# Substitutions in a minibinder against an Aeromonas DUF924 family protein

The target was a DUF924 family protein from Aeromonas.

Target sequence: MQPWQPLLDFWFGDDSGDAPRAARQAPLWWGKSRETDALLAHRFGELAQAAAEGELAHWAEVPVGRLALILPLEHAESREQQARSVALFEALAAELADGPARETFEGFADFARRHQVIIQRFGRFPHRNTILGRTSTPEEAEFLQQPGSGF

Starting binder sequence: SDSDLIFLLLLILIQIHYQSRIFRRYLKASDDPEEYEEVIKESDKIFKKIVENLIKILEAEENGEDDEERDEFIDEFFEYVQELQRIFEEYQ

Predicted starting complex, target first:
């Protein structure tokens, strides 16, 4: 079993239920609740912390493992791990032939660079301050009034 | 291999879902959320089409269906992903 399989099983479900996969997973995929948002933030935040601590480094040994690392690294409140996220998206885009897949991952690399800019500026993601019990600085509070501050 | 392609598409979906949830949160927090409600509904519809096409690709792989039908679903998958990325860029 590949180490990223539990993340894919979480997102896409397995064959254990009687209902079609789309019906079983619909609350996760299309849910609009604060509970769903918190679950996703928590699940990806744990992976980002694990990747930052080097626990998922072996995922990067294969192309598919590199893809699975990208999302946890985007959540990391670490300048080093943000640089790794940007580098992985850029490398993946460069490995793909010209076409829709490369264009898609070039867009993902741009999104990752926007995460990096925020960490370079504040050292953390200000939009997480409330859920993490952190007091925003005046600069962060002003930033949070801007479009795109929560990504 | 076909297995590598399927995993690539799965990870694209995960990333686009992450961006879609951030996009919805951002627009709902705006000063005029009613102005953006139609855009949110459109982005949700496009995301559902992305998921539907990925499911069809997975089913075609499991059933051994011919490559032409699978490739059509792959083309549609990328068309919808790129449309959603364009919407995200427009409203950031």
């Amino acid at each position: 079993m590949q180490p990223w399989q539990p993340l894919l099983d979480f997102w896409f479900g397995d064959d254990s239920g009687d209902a079609p996969r789309a019906a079983r997973q619909a609350p996760l995929w299309w849910g609009k609740s604060r509970e769903t948002d918190a679950l996703l933030a928590h699940r990806f935040g744990e992976l980002a912390q694990a990747a930052a601590e080097g626990e998922l480094a072996h995922w990067a040994e294969v192309p598919v493992g590199r893809l699975a690392l990208i999302l946890p690294l985007e959540h990391a409140e670490s300048r080093e791990q943000q640089a790794r996220s940007v580098a992985l998206f850029e490398a993946l885009a460069a490995e793909l032939a010209d076409g829709p897949a490369r264009e898609t991952f070039e867009g993902f690399a741009d999104f990752a660079r926007r995460h990096q800019v925020i960490i370079q500026r504040f050292g953390r993601f200000p939009h997480r301050n409330t859920i993490l019990g952190r007091t925003s600085t005046p600069e962060e509070a002003e930033f949070l009034q801007q479009p795109g501050s929560g990504f | 291999s076909d297995s590598d392609l399927i995993f690539l598409l799965l990870l694209i979906l995960i990333q686009i879902h992450y961006q879609s949830r951030i996009f919805r949160r951002y627009l709902k927090a705006s000063d005029d959320p009613e102005e953006y409600e139609e855009v949110i509904k459109e982005s949700d519809k496009i995301f559902k089409k992305i998921v539907e096409n990925l499911i069809k690709i997975l089913e075609a792989e499991e059933n051994g269906e011919d490559d032409e039908e699978r490739d059509e679903f792959i083309d549609e998958f990328f068309e919808y992903v790129q449309e959603l990325q364009r919407i995200f860029e427009e409203y950031q």

All structures and outcomes were computed rather than measured, with effects on binding inferred from models of the complex.

## Round 1: Gln85Tyr

Gln85, in binder helix 3, lay against target Thr104 and hydrogen-bonded to its backbone. Predicted affinity was lower with tyrosine, and the starting design remained the current lead. The variant could not be placed reliably, but a rigid ring may have been unable to reproduce the amide's hydrogen bond.

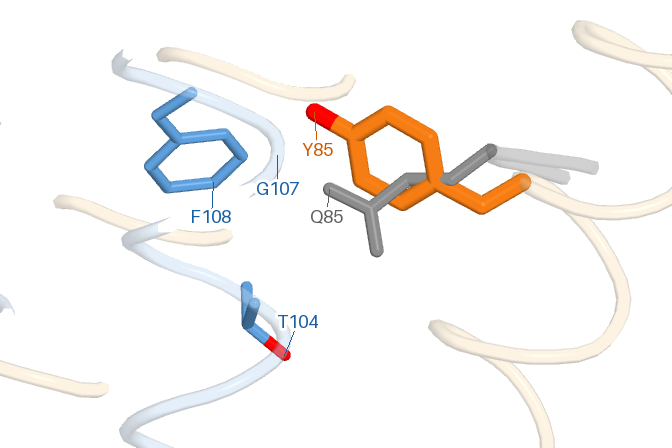
Gln85Tyr, with the old side chain gray, the new one orange, and target Thr104, Gly107 and Phe108 blue. Each close-up shows one of several predicted models, with close polar atoms joined by dashes; the text follows the consensus of the predictions, so the two can differ.

## Round 2: Ile16Lys

Ile16, in binder helix 1, only grazed target Phe108. The calculation disfavored lysine. No dependable pose emerged, although a charge beside this nonpolar surface was a plausible cost.

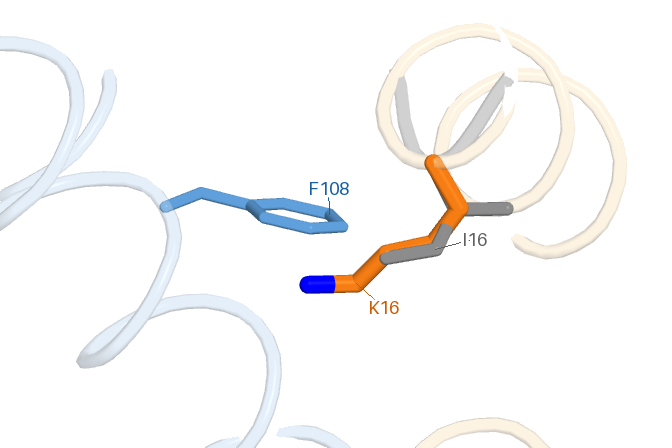
Ile16Lys, overlaid on the earlier pose, with target Phe108.

## Round 3: Phe47Tyr

Phe47, in binder helix 2, rested on target Trp29 and Trp30. Tyrosine left predicted affinity about the same and was not kept. The pose was uncertain, so the added hydroxyl's role could not be judged.

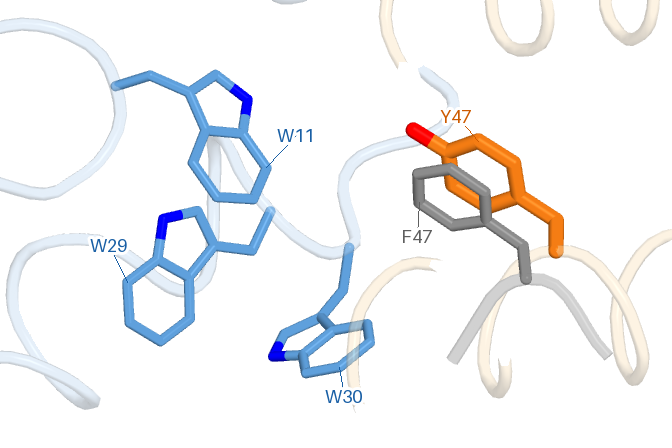
Phe47Tyr with target Trp11, Trp29 and Trp30.

## Round 4: Phe78Val

Phe78, in binder helix 3, covered target Pro100 and Ala101. Valine lowered predicted affinity. Its contacts were unresolved, but the short side chain may have failed to reach this patch.

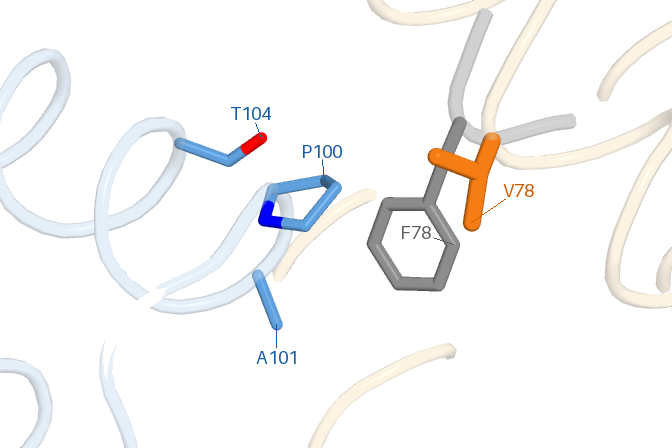
Phe78Val with target Pro100, Ala101 and Thr104.

## Round 5: Gln19Trp

Gln19, in binder helix 1, contacted target Phe108 and Phe111. The tryptophan substitution was disfavored by the calculation. The model gave no trustworthy placement; a bulky indole possibly fitted poorly against those rings.

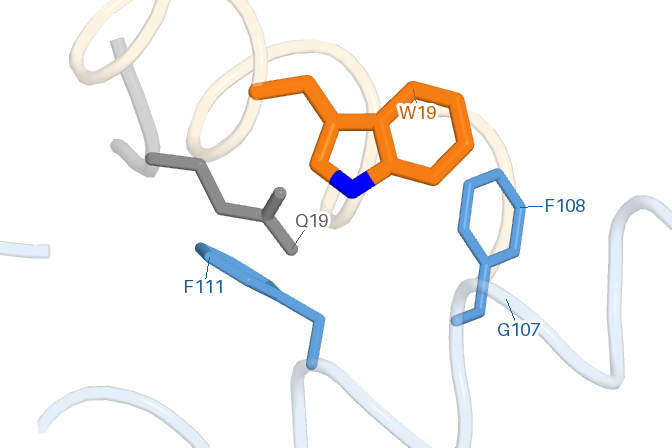
Gln19Trp with target Gly107, Phe108 and Phe111.

## Round 6: Ile22Val and Lys48Gly

Binder Ile22, in helix 1, touched target Phe111 and Phe151, while binder Lys48, in helix 2, lay against target Trp30. Predicted affinity was much higher, and the double variant became the current lead.

Val22 had no consistent contact, and Gly48 only brushed target Ala22 and Trp29. The binder shifted: its Phe7 moved from target Val64 to Leu47 and Trp59, and its Leu10 reached target Trp4. Trimming side chains may have allowed a better seating, but neither substitution could be credited alone.

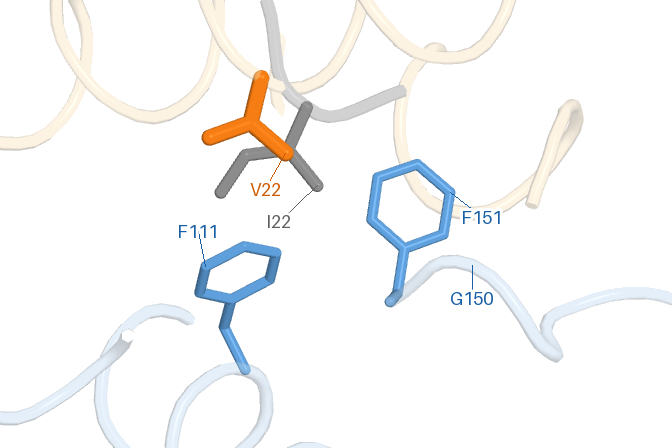
Ile22Val with target Phe111, Gly150 and Phe151.

## Round 7: Gln82Ala

Gln82, in binder helix 3, hydrogen-bonded to target Glu103. The calculation favored alanine, which was carried forward.

Ala82 sat against target Pro100 and Glu103, and the pose moved again. Binder Asp4, Phe7 and Leu8 met target Val64, while some other helix 1 contacts were lost. This repositioning apparently outweighed the missing hydrogen bond.

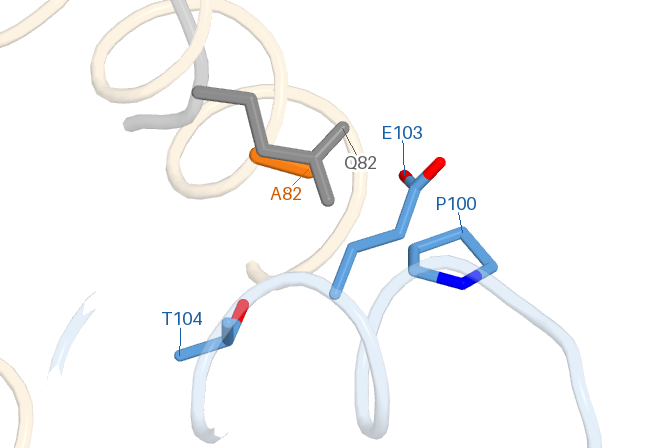
Gln82Ala with target Pro100, Glu103 and Thr104.

## Round 8: His17Gln and Tyr18Glu

In helix 1, binder His17 touched target Trp11 and Trp30 and hydrogen-bonded to the Trp29 backbone. Binder Tyr18 nestled among target His75, Phe111, His115 and Phe151, hydrogen-bonding to His115. The pair was strongly disfavored by the calculation.

Gln17 kept the backbone bond and the Trp11 contact, whereas Glu18 retained only Phe111. Replacing a ring with a charge in an aromatic pocket was probably the larger cost, though the substitutions were not separated.

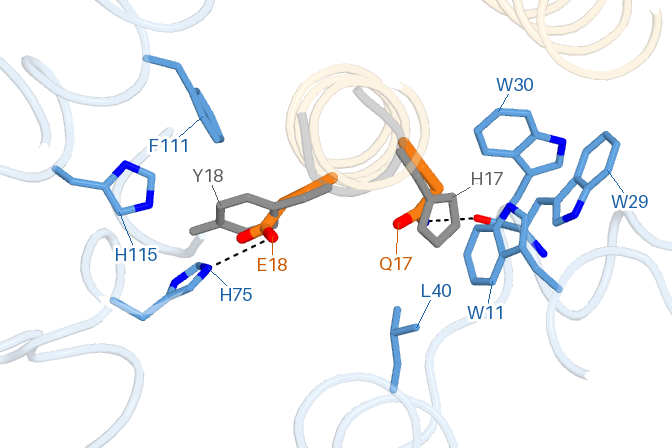
His17Gln and Tyr18Glu with target residues including Trp11, Trp29, His75, Phe111 and His115.

## Round 9: Arg24Val

Arg24, in binder helix 1, leaned on target Trp30. Predicted affinity was essentially unchanged with valine, so the current lead stood. Val24 touched target Lys32 instead, and gains and losses elsewhere appeared to balance.

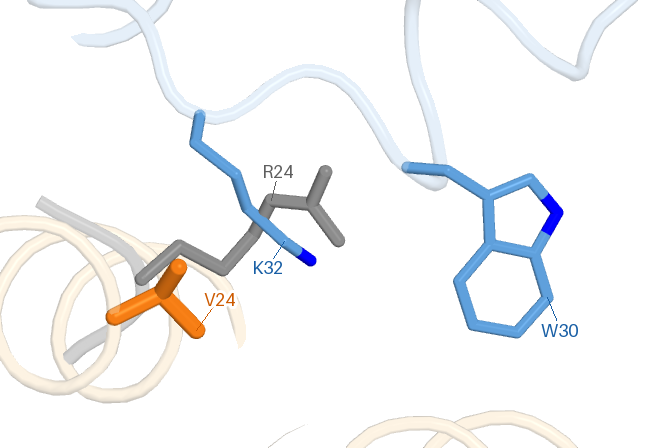
Arg24Val with target Trp30 and Lys32.

## Round 10: Gln92Asp

Gln92, the binder's last residue, hydrogen-bonded to target Arg114. The calculation was indifferent to aspartate, and glutamine stayed. Asp92 formed a salt bridge with that arginine, but such pairs may add little at a flexible chain end, where water competes.

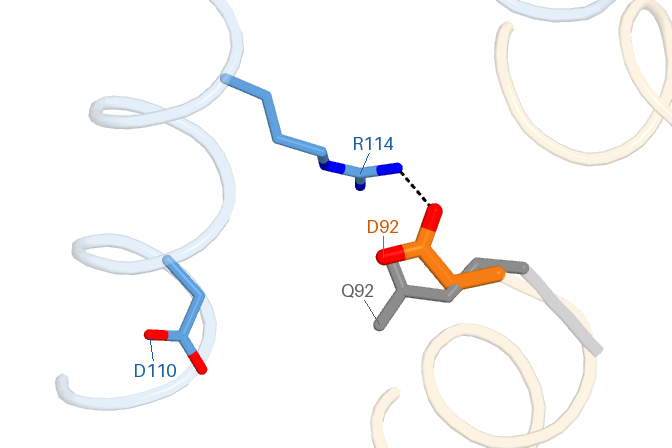
Gln92Asp with target Asp110 and Arg114.

## Round 11: Leu11Lys

Leu11, in binder helix 1, sat against target Leu67, Ala68 and Leu71. Lysine gave a much lower predicted affinity. No reliable pose was found, consistent with the cost of burying a charge among nonpolar side chains.

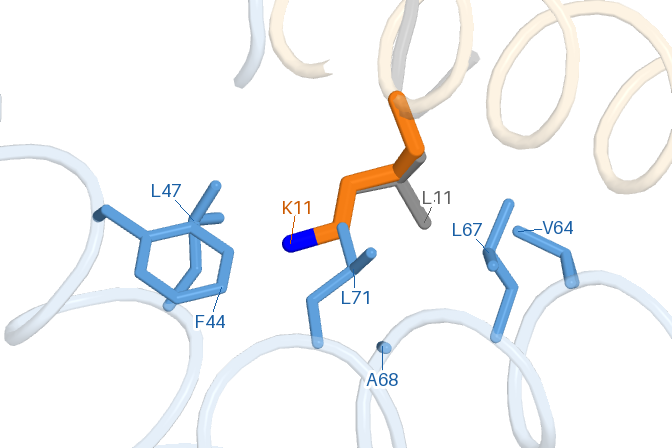
Leu11Lys, overlaid on the earlier pose, with target residues including Leu67, Ala68 and Leu71.

## Round 12: Ile12Tyr

Ile12, next along binder helix 1, contacted target Phe105 and Phe108. The calculation strongly disfavored tyrosine. The variant's placement was uncertain, but the site probably lacked room for a large ring.

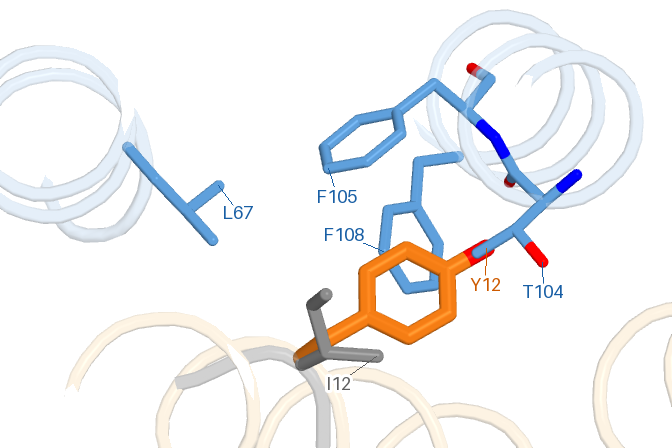
Ile12Tyr, overlaid on the earlier pose, with target Leu67, Thr104, Phe105 and Phe108.

## Round 13: Ile12Ser

Binder Ile12, still against target Phe105 and Phe108, was next replaced with serine. Predicted affinity was higher, and this variant became the current lead.

Ser12 touched only Phe108. Binder Asp4 gained a salt bridge with target Arg66, and binder Ile6 and Phe7 reached target Pro63, as contacts with target Val64 and Leu47 were lost. Together with round 12, this suggested that a small side chain let helix 1 settle more favorably.

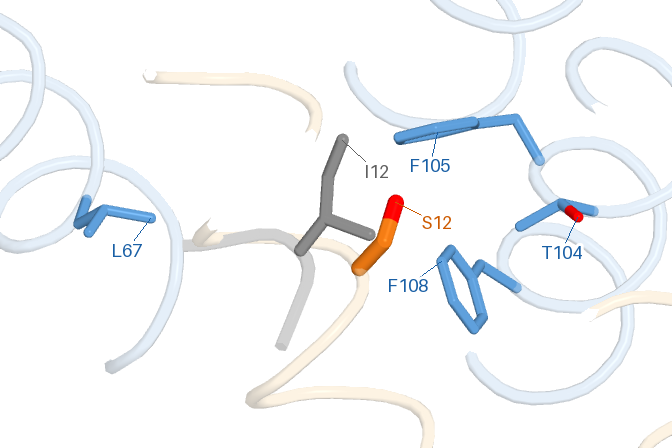
Ile12Ser with target Leu67, Thr104, Phe105 and Phe108.

## Round 14: Arg21Met and Ala82Leu

Binder Arg21, in helix 1, touched target Trp30, Ser33 and Thr36 and hydrogen-bonded to Ser33 and the backbones of Trp29 and Gly31. Binder Ala82 contacted target Glu103. Predicted affinity hardly moved, and neither substitution was kept.

Met21 retained only Trp30, while Leu82 spread across target Pro100, Glu103 and Thr104. Extra packing may have offset the lost hydrogen bonds, or both changes may have mattered little.

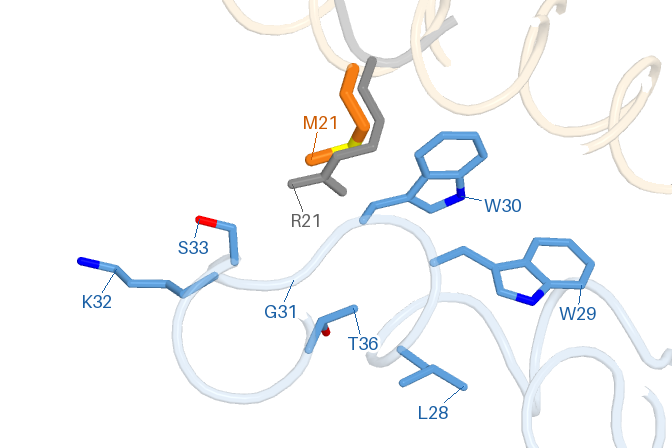
Arg21Met with target residues including Trp29, Trp30, Gly31, Ser33 and Thr36.

## Round 15: Ile6Val and Gly48Trp

Binder Ile6, in helix 1, contacted target Trp4 and Pro63, and binder Gly48 skimmed target Trp29. The calculation showed no clear preference, leaving the current lead in place.

Val6 kept only Pro63, while Trp48 lay on target Ala22 and Trp29. Binder Glu52 lost its salt bridge to target Arg21, and binder Glu89 approached the like-charged target Asp110, possibly cancelling any packing gain. Position 48 apparently did not need to be small.

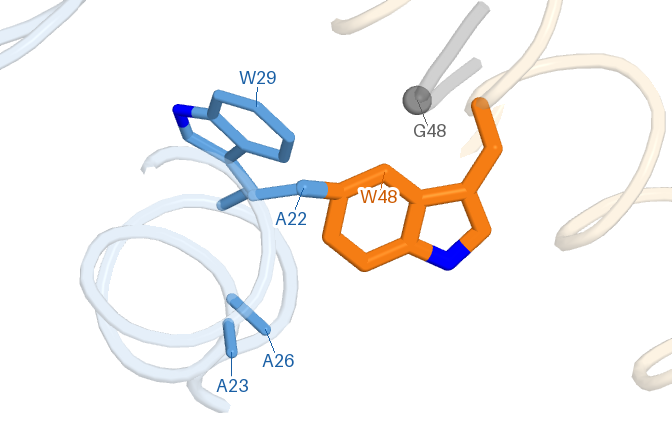
Gly48Trp with target Ala22, Ala23, Ala26 and Trp29.

## Round 16: Phe78Trp

Binder Phe78 now rested on target Pro100, Ala101 and Thr104. Tryptophan gave a similar predicted affinity and was not adopted. It preserved these contacts and added target Phe105. Given the valine result, a large side chain seemed useful here, with phenylalanine already sufficient.

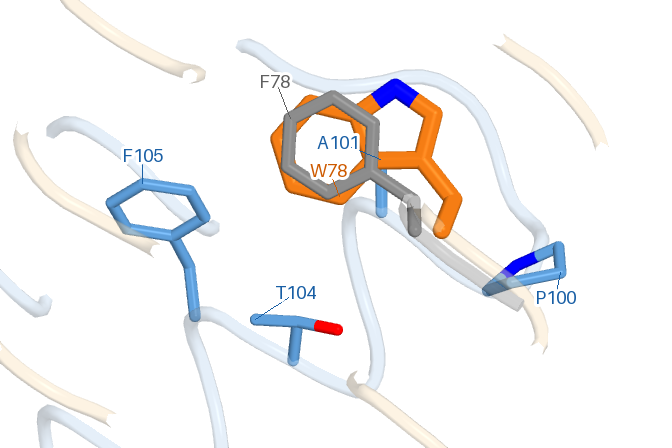
Phe78Trp with target Pro100, Ala101, Thr104 and Phe105.

## Round 17: Gln19Met

In the current lead, binder Gln19 touched target Phe111. Methionine was neutral in the calculation, and glutamine was retained. Met19 also reached target Phe108, while binder Gln85 lost its packing against target Thr104. The site seemed to accept flexible side chains more readily than tryptophan.

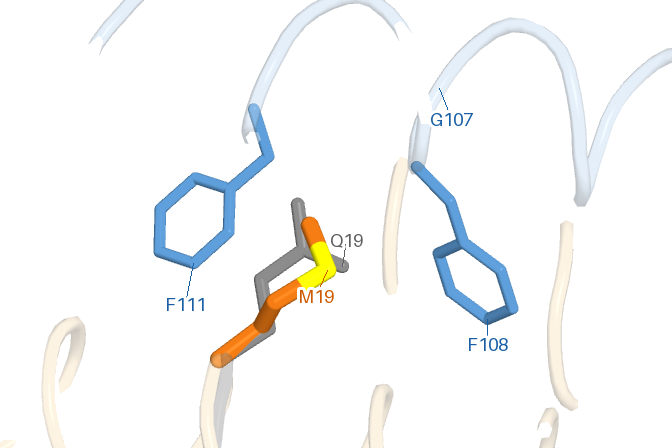
Gln19Met with target Gly107, Phe108 and Phe111.

## Round 18: Tyr18Asn and Gln85Thr

Binder Tyr18 occupied the pocket of target His75, Phe111, His115 and Phe151. Binder Gln85 lay along target Thr104, Gly107 and Phe108, hydrogen-bonding to the Thr104 backbone. Predicted affinity was much lower, and the pair was discarded.

Asn18 scarcely reached His75 and Phe111, and Thr85 made no lasting contact. Both shorter residues gave up packing and hydrogen bonding, so either could have contributed.

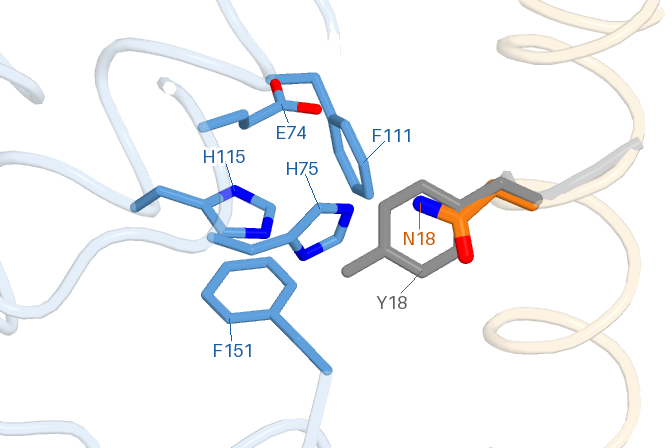
Tyr18Asn with target Glu74, His75, Phe111, His115 and Phe151.

## The final design and what the predictions favored

The best design came from round 13 and carried Ile12Ser, Ile22Val, Lys48Gly and Gln82Ala. Its predicted affinity was much higher than the starting design's, and its interface was modelled with confidence.

Final binder sequence: SDSDLIFLLLLSLIQIHYQSRVFRRYLKASDDPEEYEEVIKESDKIFGKIVENLIKILEAEENGEDDEERDEFIDEFFEYVAELQRIFEEYQ

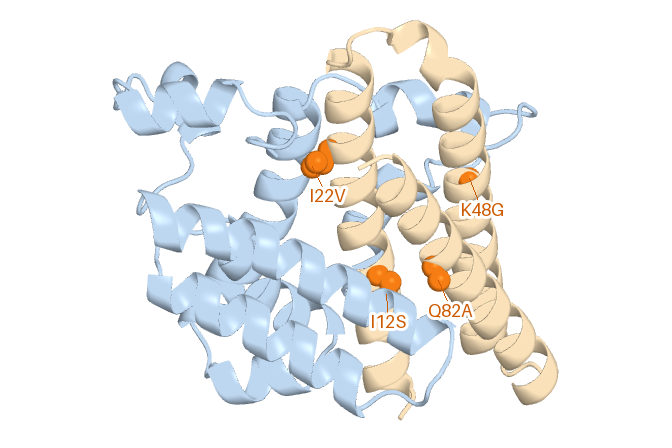
The final complex, with the target pale blue, the binder pale orange and side chains that differ from the start as orange spheres.

The predictions favored an interface carried by binder helix 1. Nonpolar Phe7, Leu10, Leu11 and Ile14 covered the surface around target Leu67, while binder Gln15 and His17 hydrogen-bonded to target Glu74 and the Trp29 backbone, respectively. Tyrosine at binder position 18 appeared well suited to the aromatic pocket, although it was replaced only in paired substitutions. On the flanks, binder Phe47 met the target's tryptophans, and helix 3 fared best with an aromatic residue at 78 and glutamine at 85.

Every predicted gain came with smaller side chains and rearranged contacts elsewhere, although binder positions 48 and 82 also tolerated bulk in paired substitutions. The changes to avoid were lysine at 11 or 16, large rings at 12, 19 or 85, valine at 78 and probably short polar residues at 18. A terminal salt bridge or extra packing alone brought no predicted benefit.